User: The target is guanylate kinase from the Patescibacteria group: MKGKLILVVGPTGSGKGTLLSYLRETEGASYVFPISCTTRAPRPGEKDGGTYYFLTKEEFEKREAAGEFLEWAAYGSNYYGTLKSEILPYIEQGKTVIREVEVQGARQIQTLLSNDDLQIIFIDAGEWADLERRILARASMTEAELLARRKRYEDELTFKGEAARVVANPDGGLEQAKIDFIQAVHELAAQ

The starting minibinder is: MAIERLARFYLQNYLQIVENFGDNMEEFEQQGASPEEKREAREQFRRILRLSFARFLRQLRALLQ

Here is the predicted structure of the unmutated complex.
């Protein structure tokens, strides 16, 4: 039986990384978690093949030109991406692969994988007003910066309708979100 | 994947890249960024566009076989 890729998608601040860490801690042996590539320098204590594979920009661009990335994006001055070799062989072995990506990455993957191989869980951070409060509680922003963030959030919400499952993670809802997320993963993996 | 679906995904990605660049350049103007910082941002923007289009062409070729 062929495996699948489950993408965990949601706005920055939605808690998707926290939910994925929880799954890895509690059920990690049941799933495959790909290692990403980046062009940023490793921080003290980071090793190649741990959290990331660390590439030069030239090497990253050569691999992308050769079609080796399933998805990639630029963030600041650096590239981030997921190699096909971290995902596709495991799907062929009948395994469930779980990966956190941003909407841009998810759209790239949708061009390469069919719905038979790809399932999406969207992490819903709640209404814009709730997210705006969280953003402003952490950092000051200009009106222009906040408007840009709202536009990005609205674009991200258009992706929600493409997801097989939606998991709500409003303020104070993390424990319920963990339960719902685990259930969503179990349901999609069983299909 | 149909050619029309692939083209639609490429257009969405292209528009997002352009919008992100526009937002970054507005931020650079507000912060008083140097001409060198702006040039580097434009060079990176061009490289991202080239890689994105090259990827689209690879996918299109695969569909046409």

All structures and binding effects here come from computation, not measurement.

What happens to binding in the Met1→Ile/Glu27→Leu/Ser52→Gln/Arg55→Ile variant? Binder Met1 has no steady contact, Glu27 lies near target Glu145, and Ser52 grazes target Trp72. Arg55, on helix 2, forms a salt bridge with target Glu64 and hydrogen-bonds to the backbone of Phe69 and Leu70.

Expert: It likely drops sharply, and no reliable pose emerges. Isoleucine can make none of Arg55's polar bonds, so that swap is the main suspect among the four.

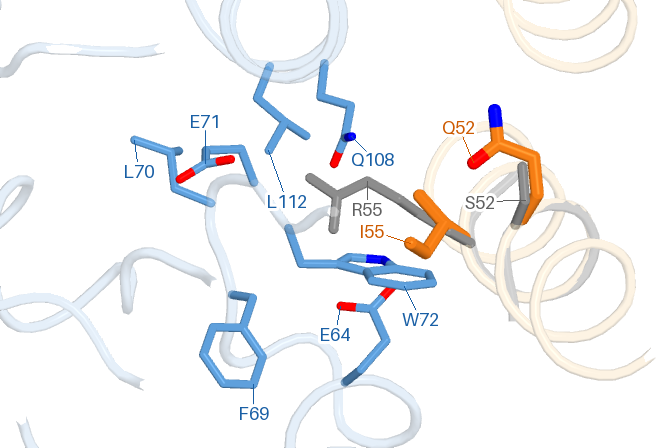
Arg55→Ile and Ser52→Gln, overlaid on the earlier pose near Glu64, Phe69 and Trp72, with old side chains gray, new ones orange and target residues blue. Each close-up shows one of several predicted models, with close polar atoms joined by dashes; the text counts only contacts that most of the models share.

User: With Leu51→Phe/Arg55→His, is binding tightened or loosened? Leu51, also on helix 2, rests against target Glu61 and Trp72.

Expert: Loosened, by the look of the prediction, and the pose is uncertain. Histidine lacks arginine's reach and dependable charge, while phenylalanine may crowd the site.

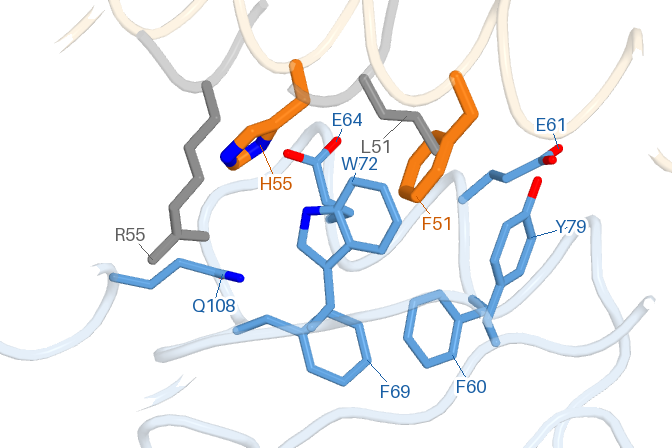
Leu51→Phe and Arg55→His near target Glu61, Glu64 and Trp72.

User: What would you expect from Asn20→Gln/Ile48→Thr? Asn20, on helix 1, brushes target Arg152, and Ile48, on helix 2, lies against target Trp72 and Ala74.

Expert: Probably much stronger binding, making this the current lead. Thr48 keeps both contacts, Gln20 skims target Ala74 through Gly76, and binder Gln44 gains a hydrogen bond to target Lys57. Smaller, polar threonine may let the helix settle better, but the contacts hardly explain so large a gain.

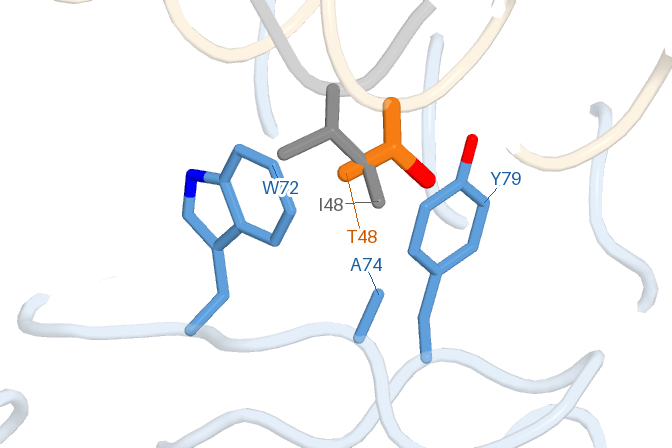
Ile48→Thr beside target Trp72, Ala74 and Tyr79.

User: What does Asn24→His/Gln30→Arg do to affinity? On helix 1, Asn24 grazes target Gly76 and Gln30 has no lasting contact.

Expert: Nothing meaningful; predicted affinity holds steady, and the lead stays. His24 finds no partner and Arg30 only brushes target Glu145, so both seem peripheral in this design.

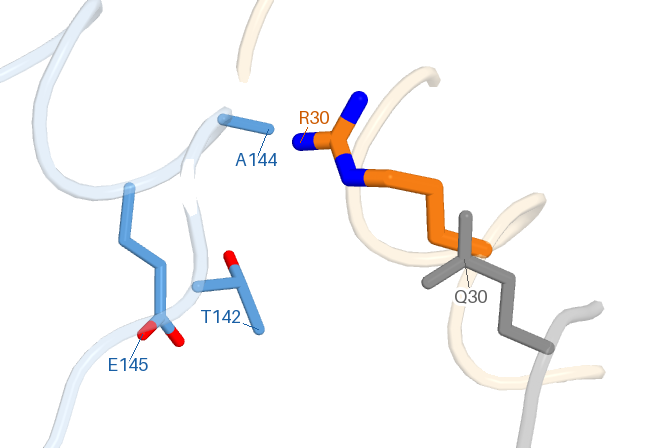
Gln30→Arg near target Thr142, Ala144 and Glu145.

User: Is Arg5→Gln/Arg55→Gln an improvement over the current lead? Arg5, on helix 1, skims target Gln110, while Arg55 has its polar bonds and leans on target Trp72.

Expert: No, it's a large predicted step backward. Gln5 loses contact. Gln55 hydrogen-bonds to target Trp72 and Gln108, which apparently cannot replace the salt bridge and backbone bonds.

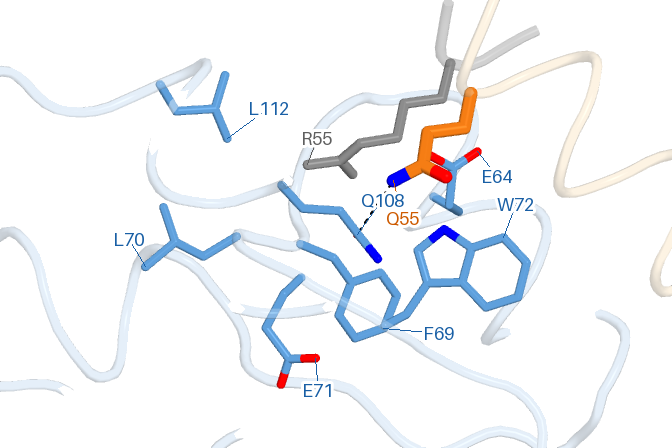
Arg55→Gln near target Glu64, Trp72 and Gln108.

User: What happens with Gln44→His/Arg58→Trp, both on helix 2? Gln44 hydrogen-bonds to target Lys57 and Tyr79, and Arg58 pairs with target Glu64.

Expert: Binding likely stays put, so the lead is unchanged. His44 bonds to target Tyr79 and the Gly76 backbone. Trp58 gives up the salt bridge but covers target Ala65, Gly67 and Leu112. The new contacts may simply offset the old.

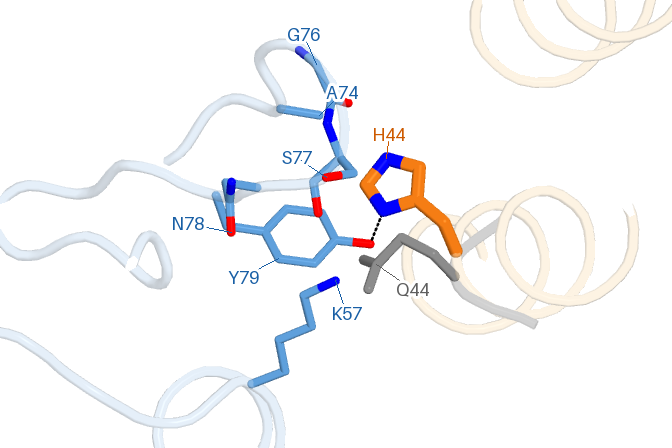
Gln44→His near target Lys57, Gly76 and Tyr79.

User: Does Gln20→Asn/Gln59→Ile tighten or loosen binding? Gln20 only skims target Ala74 through Gly76, and Gln59, on helix 2, hydrogen-bonds to target Thr111.

Expert: It tightens in the model, and this becomes the current lead. The restored Asn20 lies against target Tyr75 and bonds to the Gly76 backbone, while Ile59 meets target Leu112. Binder Gln16 and Asn24 also gain backbone bonds. Both the hydrophobic pairing and the amide network plausibly help.

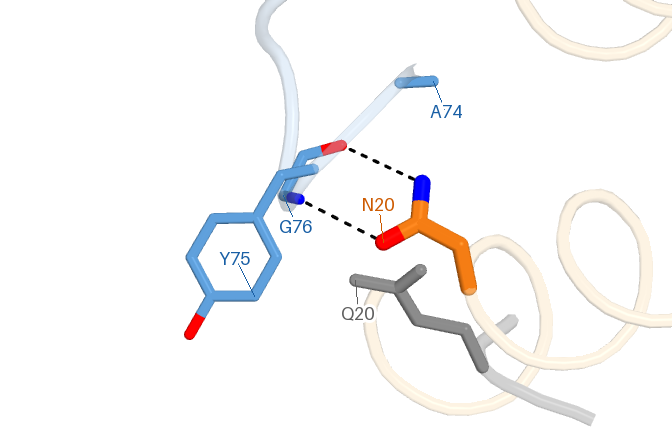
Gln20→Asn beside target Ala74, Tyr75 and Gly76.

User: What would you expect of Gln44→Met/Thr48→Ser? Gln44 now bonds to target Lys57 and the Ser77 backbone. Thr48 sits against target Trp72 and Tyr79, hydrogen-bonding to the latter.

Expert: Probably weaker binding. Met44 touches target Lys57 and Ser77 through Tyr79 without hydrogen bonds, and Ser48 hardly reaches its neighbours. Threonine's methyl group may be needed to fill that space.

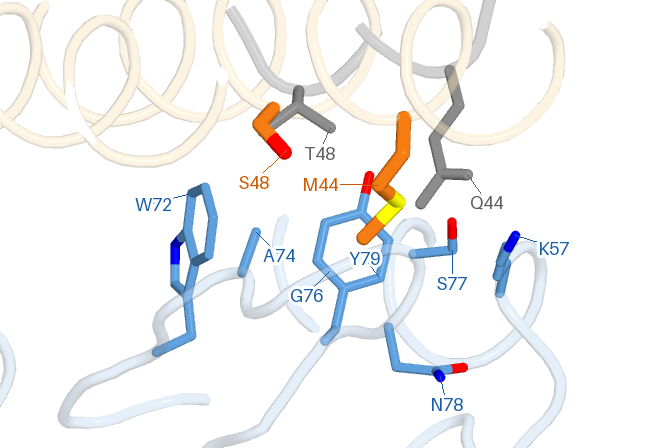
Gln44→Met and Thr48→Ser near target Lys57, Trp72 and Tyr79.

User: What does Gln12→Asp/Asn24→Thr/Arg47→Lys/Leu51→Asn do to affinity? On helix 1, Gln12 grazes target Arg107 and Asn24 bonds to target Gly76. On helix 2, Arg47 pairs with target Glu61, and Leu51 nestles among target Glu61, Glu64, Ala65 and Trp72.

Expert: It lowers predicted affinity greatly, leaving no trustworthy pose. Putting polar asparagine in leucine's snug site is a plausible cause, though any of the four could contribute.

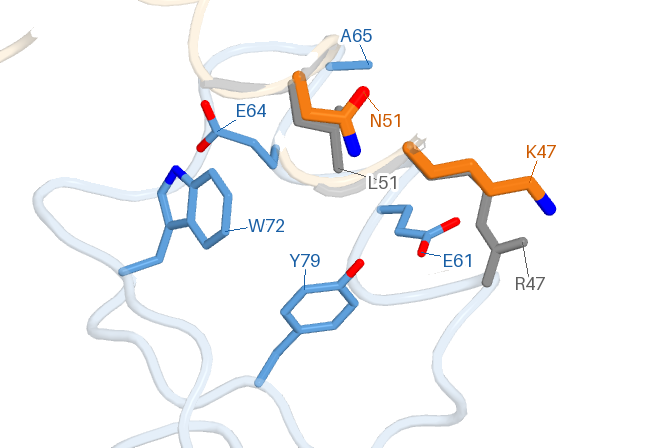
Leu51→Asn and Arg47→Lys, overlaid on the earlier pose near target Glu61, Glu64 and Trp72.

User: Does Gln16→Met/Asn24→Phe improve on the current lead? Gln16, on helix 1, touches target Gln104 and bonds to the Ala74 backbone, as Asn24 does to Gly76.

Expert: No, it's a step backward in the prediction. Met16 still touches target Gln104 and Phe24 touches Gly76, but both hydrogen bonds go, along with binder Asn20's. This exposed backbone seems to prefer polar partners.

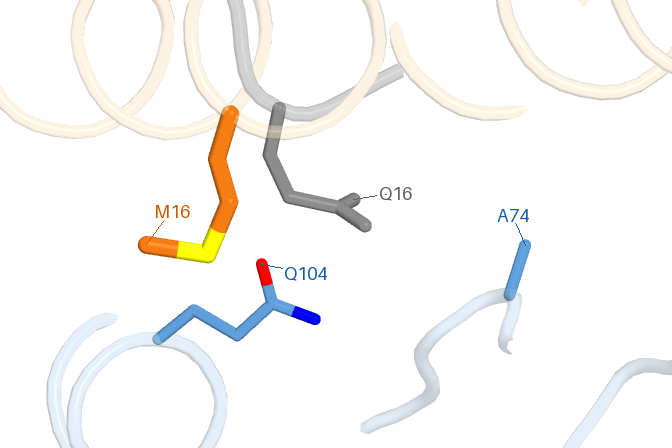
Gln16→Met beside target Ala74 and Gln104.

User: What happens with Phe9→Ile/Glu19→Gln/Phe28→Tyr/Gln30→Arg, all on helix 1? Phe9 rests on target Arg107 and Thr111, Phe28 brushes target Ser77, and the other two have no steady contact.

Expert: Binding likely goes up, and all four carry into the new lead. Ile9 keeps the same partners, and the others add no contacts. Binder Arg5 now bonds to target Gln110, and Gln12 rests on Arg107. The smaller isoleucine may let the helix approach more closely, but its effect isn't isolated.

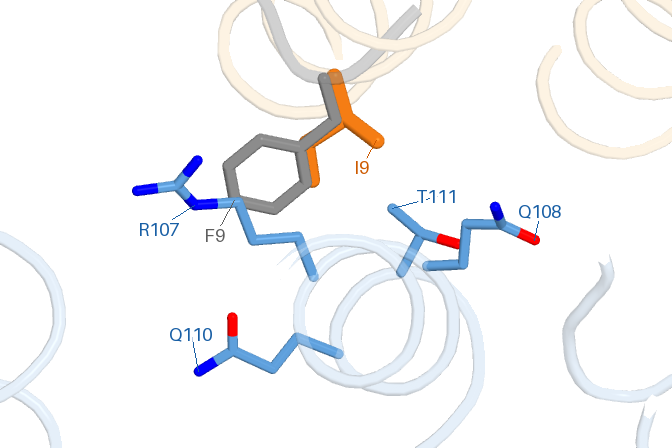
Phe9→Ile near target Arg107, Gln110 and Thr111.

User: With Asn13→Leu/Asn24→His, is binding tightened or loosened? Asn13, on helix 1, hydrogen-bonds to target Gln104, and Asn24 still bonds to target Gly76.

Expert: Loosened, the model suggests. Leu13 lies against target Gln104 and Gln108, and His24 against Gly76 and Ser77, with both hydrogen bonds gone. His24 seemed harmless earlier, perhaps because Asn24 then had no bond to lose.

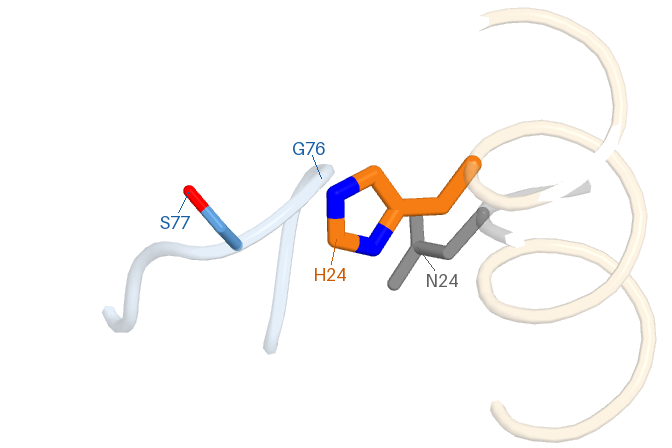
Asn24→His beside target Gly76 and Ser77.

User: What would you expect from Gln16→Asp/Gln44→Thr? Gln16 bonds to target Ala74 and Gln104, and Gln44 to target Lys57 and Ser77.

Expert: Probably weaker binding. Asp16 gains a salt bridge with target Arg107 but approaches the like-charged Asp155, while Thr44 merely touches target Ser77 and Tyr79. Both seem too short to keep the glutamines' bonds.

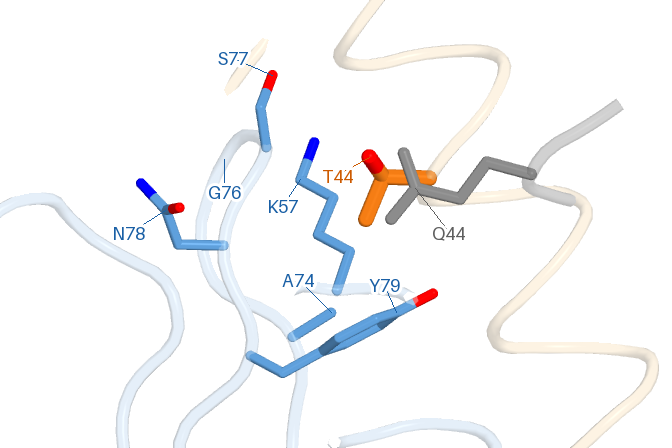
Gln44→Thr near target Lys57, Ser77 and Tyr79.

User: What does Asn20→Thr/Gln44→Leu/Arg47→Lys/Arg55→Tyr do to affinity? The old residues bond to target Gly76, Lys57, Glu61 and Glu64, respectively.

Expert: It lowers it steeply in the prediction, with no dependable pose. Four polar anchors change together, so blame is uncertain, but every design replacing Arg55 fares worse.

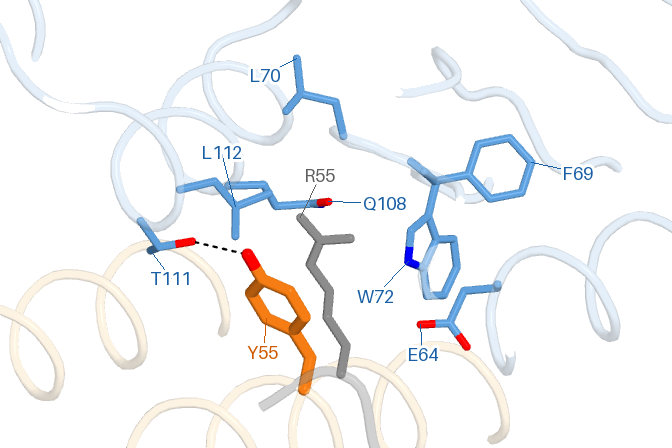
Arg55→Tyr near target Glu64, Phe69 and Leu70.

User: Is Gln31→Glu/Ala41→Leu an improvement over the current lead? Neither Gln31 on helix 1 nor Ala41 on helix 2 steadily touches the target.

Expert: No, it's a predicted step backward. The new residues make no steady contact either, so the contacts don't explain the decline.

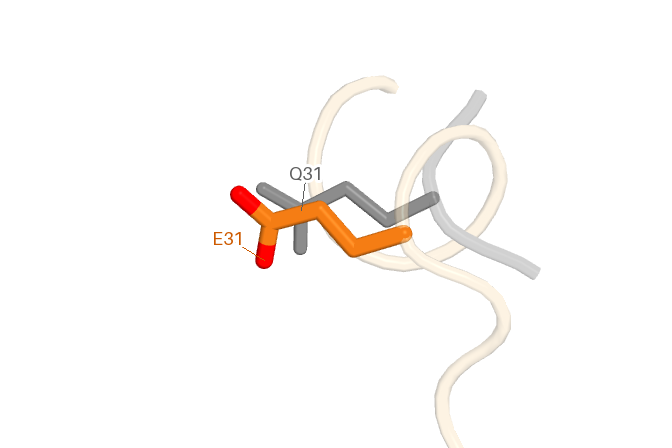
Gln31→Glu, with no target residue close enough to draw.

User: Which design is best overall, and what does this target want?

Expert: The best carries Phe9→Ile/Glu19→Gln/Phe28→Tyr/Gln30→Arg/Ile48→Thr/Gln59→Ile and is predicted to bind far better than the start, with a confidently modelled interface: MAIERLARIYLQNYLQIVQNFGDNMEEYERQGASPEEKREAREQFRRTLRLSFARFLRILRALLQ

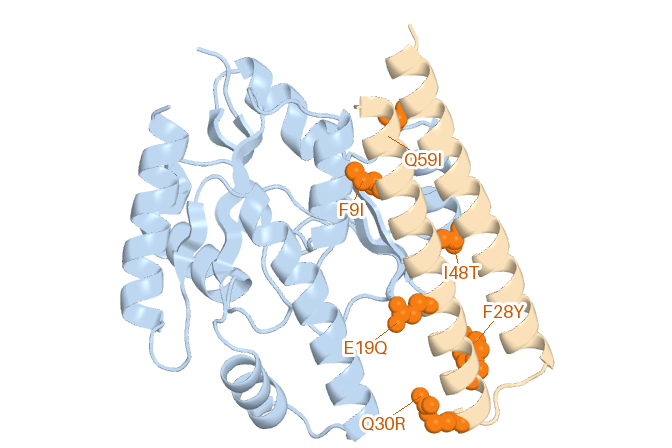
The final complex, with the target pale blue, the binder pale orange and the changed side chains as orange spheres.

Since the swaps come in groups, individual roles are inferred. On binder helix 2, the predictions most clearly favor Arg55, long and charged enough to join target Glu64 to the Phe69 and Leu70 backbone. They also favor Arg47 against target Glu61, a medium hydrophobic Leu51 and a compact Thr48 against Trp72, and Ile59 against Leu112. Position 44 suits a hydrogen-bonding glutamine, or perhaps histidine, while position 58 appears to accept arginine or tryptophan.

On helix 1, they favor Ile9 against target Arg107 and Thr111, with amides at 13, 16, 20 and 24 bonding to target Gln104 and the Ala74 and Gly76 backbone. They argue against replacing Arg55, making position 51 polar or bulky, shrinking Thr48 to serine, or trading those amides for hydrophobic or shorter side chains.